# Reading a minibinder's interface with a DUF3737 family protein

The target is a DUF3737 family protein from Lactobacillaceae.

Target sequence: MQIIKEKYFEGERPLYGLSDTILENITFGEGESPLKETQSLEIKSTIFKYKYPLWYSNNIKVADSTFETMSRSGIWYTNNISIKNSDLQAPKLFRRCKHISLDHVFFSNAEETMWTCEDVKIKNAEINGDYFGKDSLDTYGSRENCIFVSKISRNSSIR

Starting minibinder: GMKEIKKLAKEMKKLIDEIKKAIKKGDIKGAKKKEKILKKLTKKSLKLLEKYNLLRNDDDLVEVVVDSVFTTKLAEFVIKKAEAAQ

Predicted complex (target, then binder):
């Protein structure tokens, strides 16, 4: 298993197609689509600053990381992903994903997040935003110790 | 080709924003009218993306088209719920 540490990447599709790698203390700066079409990654202490991280990926573990406000529409068509001890600041995260496990995560803007996803387990989370969890086959998933805050009552069915 | 799709995506982004605003304000008639237009543009955009093999090659266009599909679903849900409450 390869290890990449303490690097800064910019531009279009940095580390496209990467597999079997541990990423530690990485920053994905200005650009788009970091880690697209990747598999079997362990990502730690990493910052995603810009749009479309982790599209079409599989078997991803994320810890102690930040998806900053401009990393919108991330984690689309990605399966078997776990995220723990992380800050998720961008809207429209998680679309058409299967097997999602979240633990100790904070969504500061979960607008239109977690749409059309299956087998979702969320533990120890605060989720702030409107339209979380729409059009999901497993709408209720497994939830433990979670706080959901929405401005629109029609979407507050999650709590 | 690409100029047509880019222009279409710009129109779709505008409609997506207008539909979401209408839903937020409870303007069901406005949302319904604009959703009908967006559905037609979405169908056209999907055909063009397939014709020019752009589904994996232009991520900004994919974002717009996917957003339009989900915005249409959201609007239909809200409209159906509002009409059932009449």
């Amino acid at each position: 298993m390869q290890i990449i540490k303490e690097k800064y990447f910019e531009g279009e599709r940095p580390l496209y197609g990467l597999s079997d790698t541990i990423l530690e203390n990485i920053t994905f700066g200005e650009g788009e689509s970091p880690l697209k079409e990747t598999q079997s990654l362990e990502i730690k202490s990493t910052i995603f600053k810009y749009k479309y991280p982790l599209w079409y990926s599989n078997n991803i573990k994320v810890a102690d990381s930040t998806f900053e406000t401009m990393s919108r529409s991330g984690i689309w068509y990605t399966n078997n992903i776990s995220i723990k001890n992380s800050d998720l600041q961008a809207p429209k995260l998680f679309r058409r994903c299967k097997h999602i496990s979240l633990d100790h995560v904070f969504f500061s803007n979960a607008e239109e997040t977690m749409w059309t996803c299956e087998d979702v387990k969320i533990k120890n989370a605060e989720i702030n935003g409107d339209y979380f969890g729409k059009d999901s086959l497993d709408t209720y998933g497994s939830r433990e110790n979670c706080i959901f805050v929405s401005k629109i009552s029609r979407n507050s069915s999650i709590r | 080709g690409m100029k047509e799709i880019k222009k279409l995506a710009k129109e779709m982004k505008k409609l997506i924003d207008e539909i979401k605003k209408a839903i937020k304000k409870g303007d069901i008639k406005g949302a319904k009218k604009k959703e009908k237009i967006l559905k037609k543009l979405t169908k056209k955009s999907l055909k063009l993306l397939e014709k020019y093999n752009l589904l994996r090659n232009d991520d900004d266009l994919v974002e717009v088209v996917v957003d339009s599909v989900f915005t249409t679903k959201l609007a239909e849900f809200v409209i159906k719920k509002a009409e059932a409450a009449q």

All structures here are predicted, and the effect of each sequence change is inferred from a computed interface score rather than measured.

## The loop and third helix

What happens when the binder takes R56K, D59E and E63Y? Its loop residue Arg56 forms a salt bridge with target Glu37, while in the third helix Asp59 pairs with target Arg13 and Lys36, and Glu63 with Arg72 and Lys92. Computed binding drops sharply, and no reliable pose emerges. Tyrosine cannot replace Glu63's charge, a plausible cause, though the other mutations may contribute.

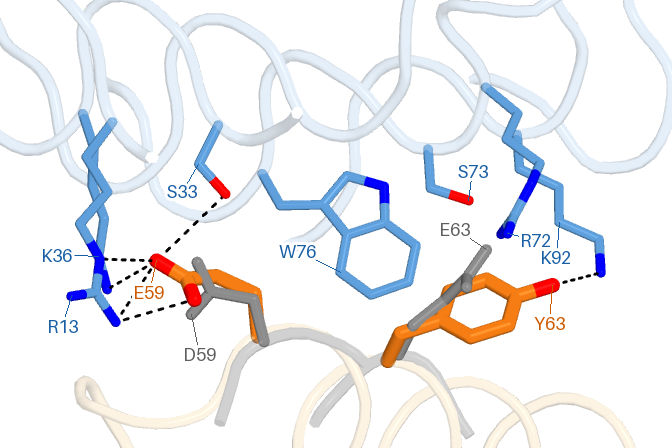
D59E and E63Y near target Arg13, Lys36, Arg72 and Lys92, with old side chains gray, new ones orange and target residues blue. Here and below, any dashes link polar atoms that lie close in one sampled model; the discussion ignores those that don't recur across predictions.

How does the starting sequence respond to R56W, D67R and F70L? Besides Arg56, these replace Asp67, paired with target Lys92 and Arg95, and Phe70, which rests against Arg95, Arg96, Trp115 and Thr116. The design is far inferior by the score, and its placement is uncertain. An arginine facing positive target residues probably brings repulsion.

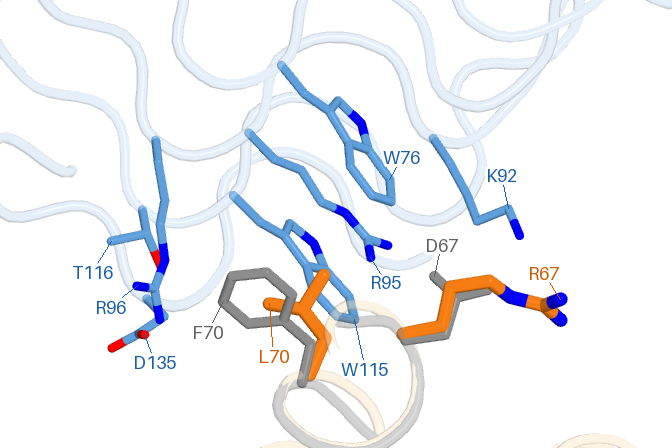
F70L and D67R, overlaid on the parent's pose, near target Lys92, Arg95 and Trp115.

What about K20G, R56D, L74N and V78L? Alongside Arg56, the binder changes first-helix Lys20, paired with target Glu112; Leu74, lying against target Trp115 and Tyr131; and Val78, which has no lasting contact. The modelled interaction gets weaker. Gly20, Asp56 and Leu78 make no stable contacts, and Asn74 only grazes the target. Lost salt bridges and poorer hydrophobic packing could both be responsible.

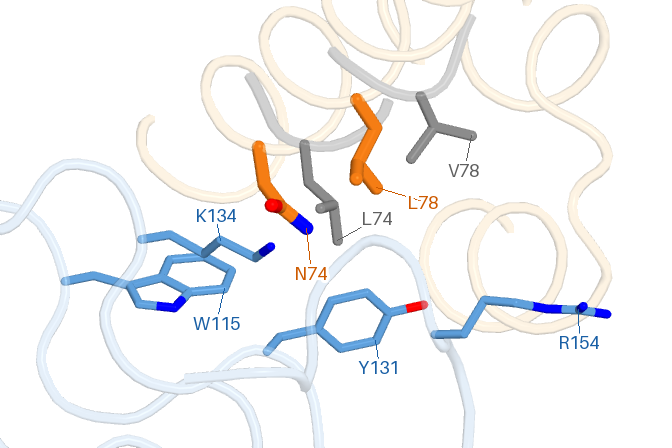
L74N and V78L near target Trp115, Tyr131 and Lys134.

Where do D59G, E63A, F70Q and L74E lead? Binder Asp59 and Glu63 both meet positive target residues and Tyr52, while Phe70 and Leu74 share target Trp115. The combination is predicted to be severely damaging, with no dependable complex. It removes charge pairing and nonpolar packing at once, so the blame cannot be divided.

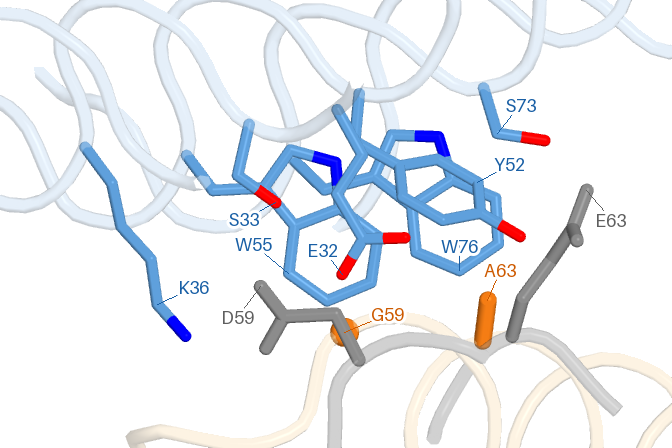
E63A and D59G near target Lys36, Tyr52, Ser73 and Trp76.

And if the mutations are D58E, E63F and F70Q? Binder Asp58 only brushes target Arg13, Glu63 hydrogen-bonds to target Tyr52 and Ser73, and Phe70 covers Trp115. Computed binding goes far down, leaving the pose unresolved. Phenylalanine offers neither the charge nor the hydrogen bonds of Glu63, which may explain part of this.

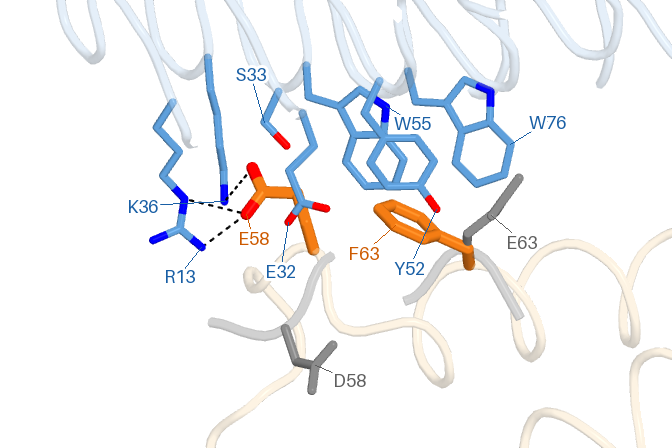
E63F and D58E near target Arg13, Tyr52 and Trp76.

## Beside the target's aromatic residues

What do A31V, V62D and F70A do? Binder Ala31, in the second helix, makes no regular contact, Val62 leans on target Trp55, and Phe70 spans Arg95, Arg96, Trp115 and Thr116. This design is superior by the score and becomes the parent sequence. Asp62 keeps the Trp55 contact and adds hydrogen bonds to target Tyr56 and Tyr77, while Ala70 touches only Trp115 and Val31 stays uninvolved. Tyrosine hydroxyls are good partners for a carboxylate, a likely benefit, although the smaller residue at 70 could also help.

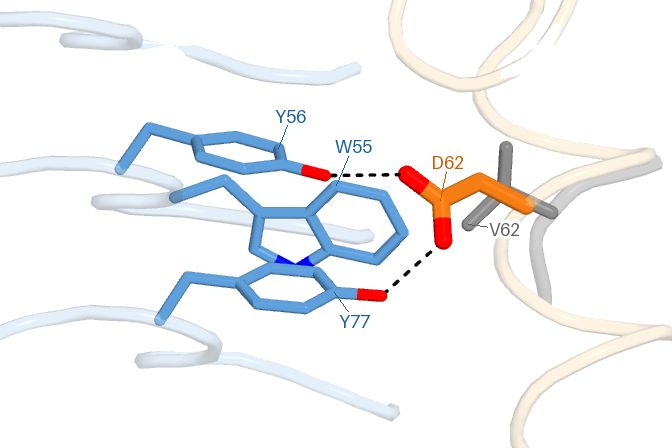
V62D beside target Trp55, Tyr56 and Tyr77.

How does this parent fare with K6N, V65Y, L74F and K80E? Of the binder residues replaced, only Leu74 consistently touches the target, at Trp115. Computed binding goes up, and all four mutations are carried forward. Phe74 lies against target Tyr131 and Lys134, while the other three still make no lasting contact. A broad ring may suit this surface, though its contribution is not isolated.

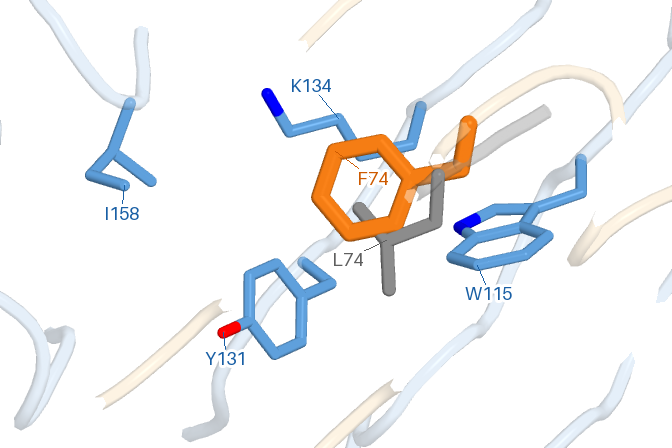
L74F among target Trp115, Tyr131, Lys134 and Ile158.

## The loop and its neighbors along the interface

What follows from L55Q, R56K and N57H in the binder's loop? Leu55 has no regular partner, Arg56 pairs with target Glu37 and rests on Tyr56, and Asn57 makes a backbone hydrogen bond with target Arg13. The modelled interaction weakens, so the parent stays. Gln55 gains a hydrogen bond to target Tyr77 and the backbone bonds persist, but Lys56 lacks the Glu37 salt bridge. Arginine's reach and broad charged tip may matter more than positive charge alone.

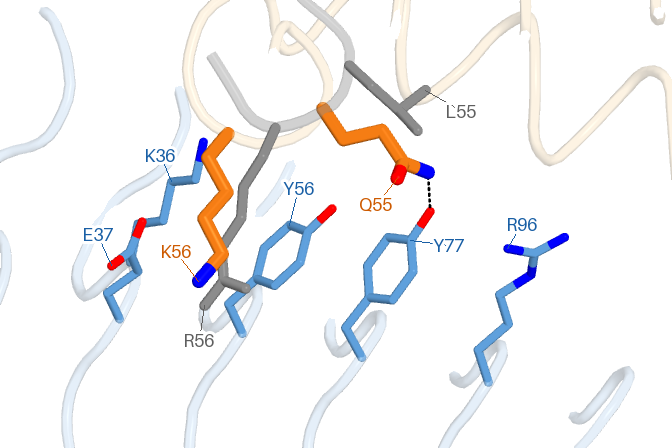
R56K and L55Q near target Lys36, Glu37, Tyr56 and Tyr77.

How do R56N, S68A and K73S compare? Binder Arg56 again holds target Glu37, Ser68 makes no persistent contact, and Lys73 just reaches target Asp135. The result is inferior by the score. Asn56 hydrogen-bonds to target Tyr56 and Ser73 to target Asp135, yet the Glu37 bridge is gone and binder Val66 loses touch with target Tyr77. The added hydrogen bonds apparently do not compensate.

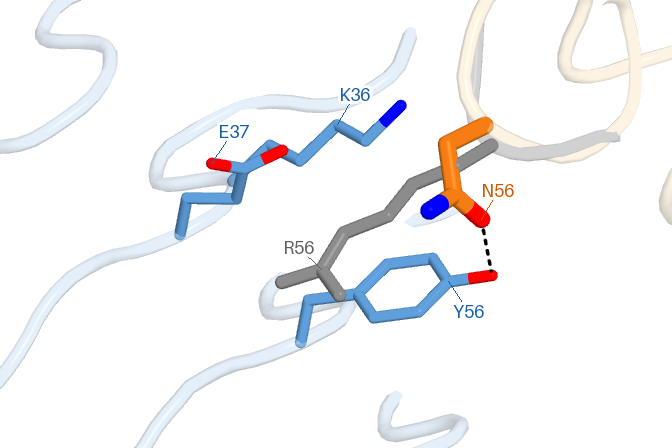
R56N near target Lys36, Glu37 and Tyr56.

What comes of L55V, N57Y, V66F and A70W? In the binder, Leu55 has no partner, Asn57 bonds through backbone to target Arg13, Val66 nestles against Trp76, Tyr77 and Arg96, and Ala70 meets Trp115. These mutations are predicted to be highly damaging, and no trustworthy pose is found. Large rings at 66 and 70 may crowd the helix away, although the starting design accommodates Phe70.

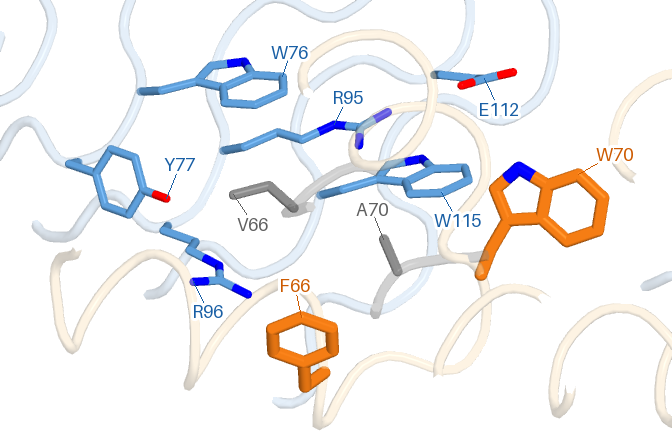
V66F and A70W, overlaid on the parent's pose, near target Trp76, Tyr77, Arg96 and Trp115.

What is the effect of K47S, R56D, A70D and K73N? Binder Lys47 has no stable contact, while Arg56, Ala70 and Lys73 meet target Glu37, Trp115 and, faintly, Asp135. Computed binding falls steeply, with no convincing arrangement of the chains. Asp56 would face a like charge and Asp70 would press a charge against a tryptophan, and either could be costly.

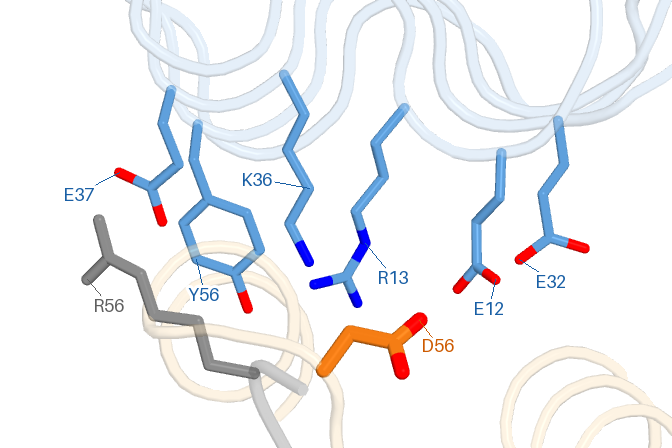
R56D, overlaid on the parent's pose, near target Lys36, Glu37 and Tyr56.

## The acidic stretch of the third helix

What if the parent receives R56K, D62N, E63F and A70V? Binder Arg56 and Glu63 pair with target Glu37 and Arg72, Asp62 bonds to Tyr56 and Tyr77, and Ala70 touches Trp115. The design is far inferior by the score, and its pose is unreliable. Neutralizing two neighboring acids probably disrupts their polar network, though the other mutations cannot be cleared.

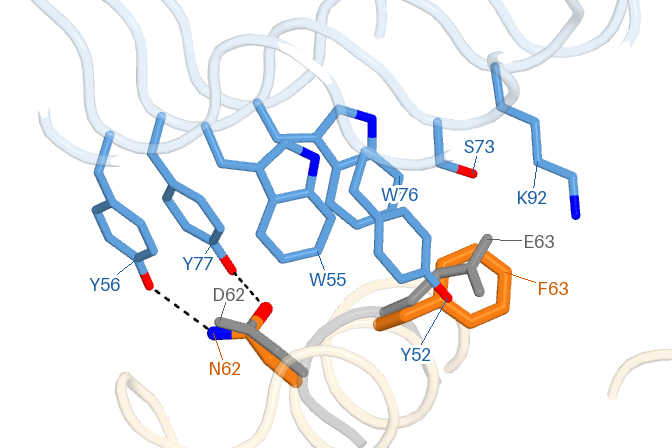
E63F and D62N near target Tyr52, Tyr56, Trp76 and Tyr77.

How about K20L, D59V, D62S and E63H? Binder Lys20 pairs with target Glu112, Asp59 with Arg13 and Lys36, and Glu63 with Arg72, while Asp62 bonds to the two target tyrosines. The modelled interaction becomes much weaker, with no settled placement. Every replaced charge has a partner in the parent, so lost complementarity is the likely explanation.

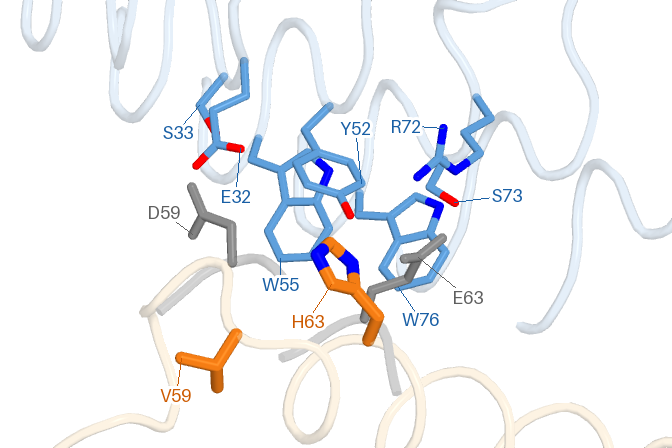
E63H and D59V near target Ser33, Tyr52, Arg72 and Ser73.

## The middle and end of the third helix

What results from S68A, F77K and K81E? Binder Phe77 skims target Lys134, and neither Ser68 nor Lys81 has a lasting contact. The set is predicted to be advantageous and gives the new parent sequence. Lys77 rests against target Ser157, and Glu81 hydrogen-bonds to that serine, including its backbone. Binder Val78 now meets target Ile158, and Lys24 pairs with target Glu111. With Ala68 still out of contact, the gain plausibly comes from anchoring the end of the helix.

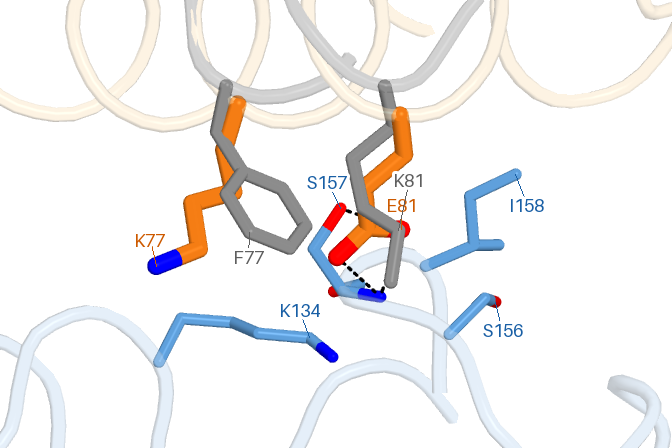
F77K and K81E near target Lys134, Ser157 and Ile158.

What do K24R, R56Y, V66I and D67R bring? Binder Lys24 meets target Glu111 and Tyr131, Arg56 pairs with Glu37, Val66 sits against Trp76, Tyr77 and Arg96, and Asp67 pairs with Lys92 and Arg95. Computed binding goes down heavily, so the parent is kept. The binder shifts, leaving Arg24, Tyr56 and Arg67 without stable contacts and Ile66 just brushing target Arg96. Charge reversal at 67 is again a suspect, along with the loss of Arg56.

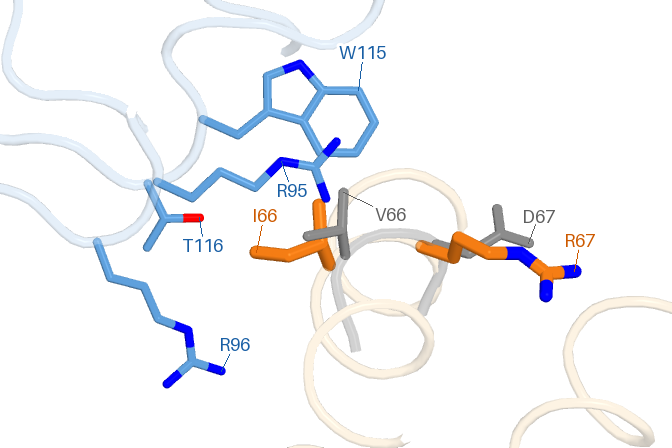
V66I and D67R, with the old binder overlaid on the new pose, near target Arg95, Arg96 and Trp115.

## What the target asks of a binder

The best design combines A31V, V62D and F70A with K6N, V65Y, L74F and K80E, and with S68A, F77K and K81E. It is far superior to the start by the score, and its interface is predicted with confidence.

Final sequence: GMKEINKLAKEMKKLIDEIKKAIKKGDIKGVKKKEKILKKLTKKSLKLLEKYNLLRNDDDLDEVYVDAVATTKFAEKVIEEAEAAQ

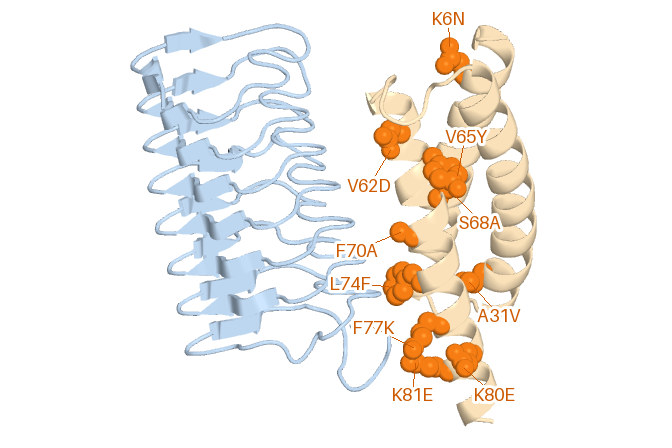
The final complex, with the target pale blue, the binder pale orange and side chains that differ from the start as orange spheres.

The predictions favor an acidic third helix. Binder Asp59, Asp60, Glu63 and Asp67 meet the target's Arg13 and Lys36, Lys51, Arg72, and Lys92 and Arg95, respectively, while Asp62 bonds to target Tyr56 and Tyr77. Positive binder residues belong opposite the target's acids: Arg56 at Glu37, Lys20 at Glu112, Lys24 at Glu111 and Lys73 at Asp135.

For packing, the models favor compact Val66 against target Trp76 and Tyr77, small Ala70 against Trp115, and aromatic Phe74 against Trp115, Tyr131 and Ile158. Binder Lys77, Val78 and Glu81 extend the interface to target Ser157 and Ile158.

They disfavor replacing binder Arg56, Asp59 or Glu63, reversing the charge at 67, enlarging Val66 or making position 74 polar. Since every design changes several residues together, these preferences remain inferences from combinations.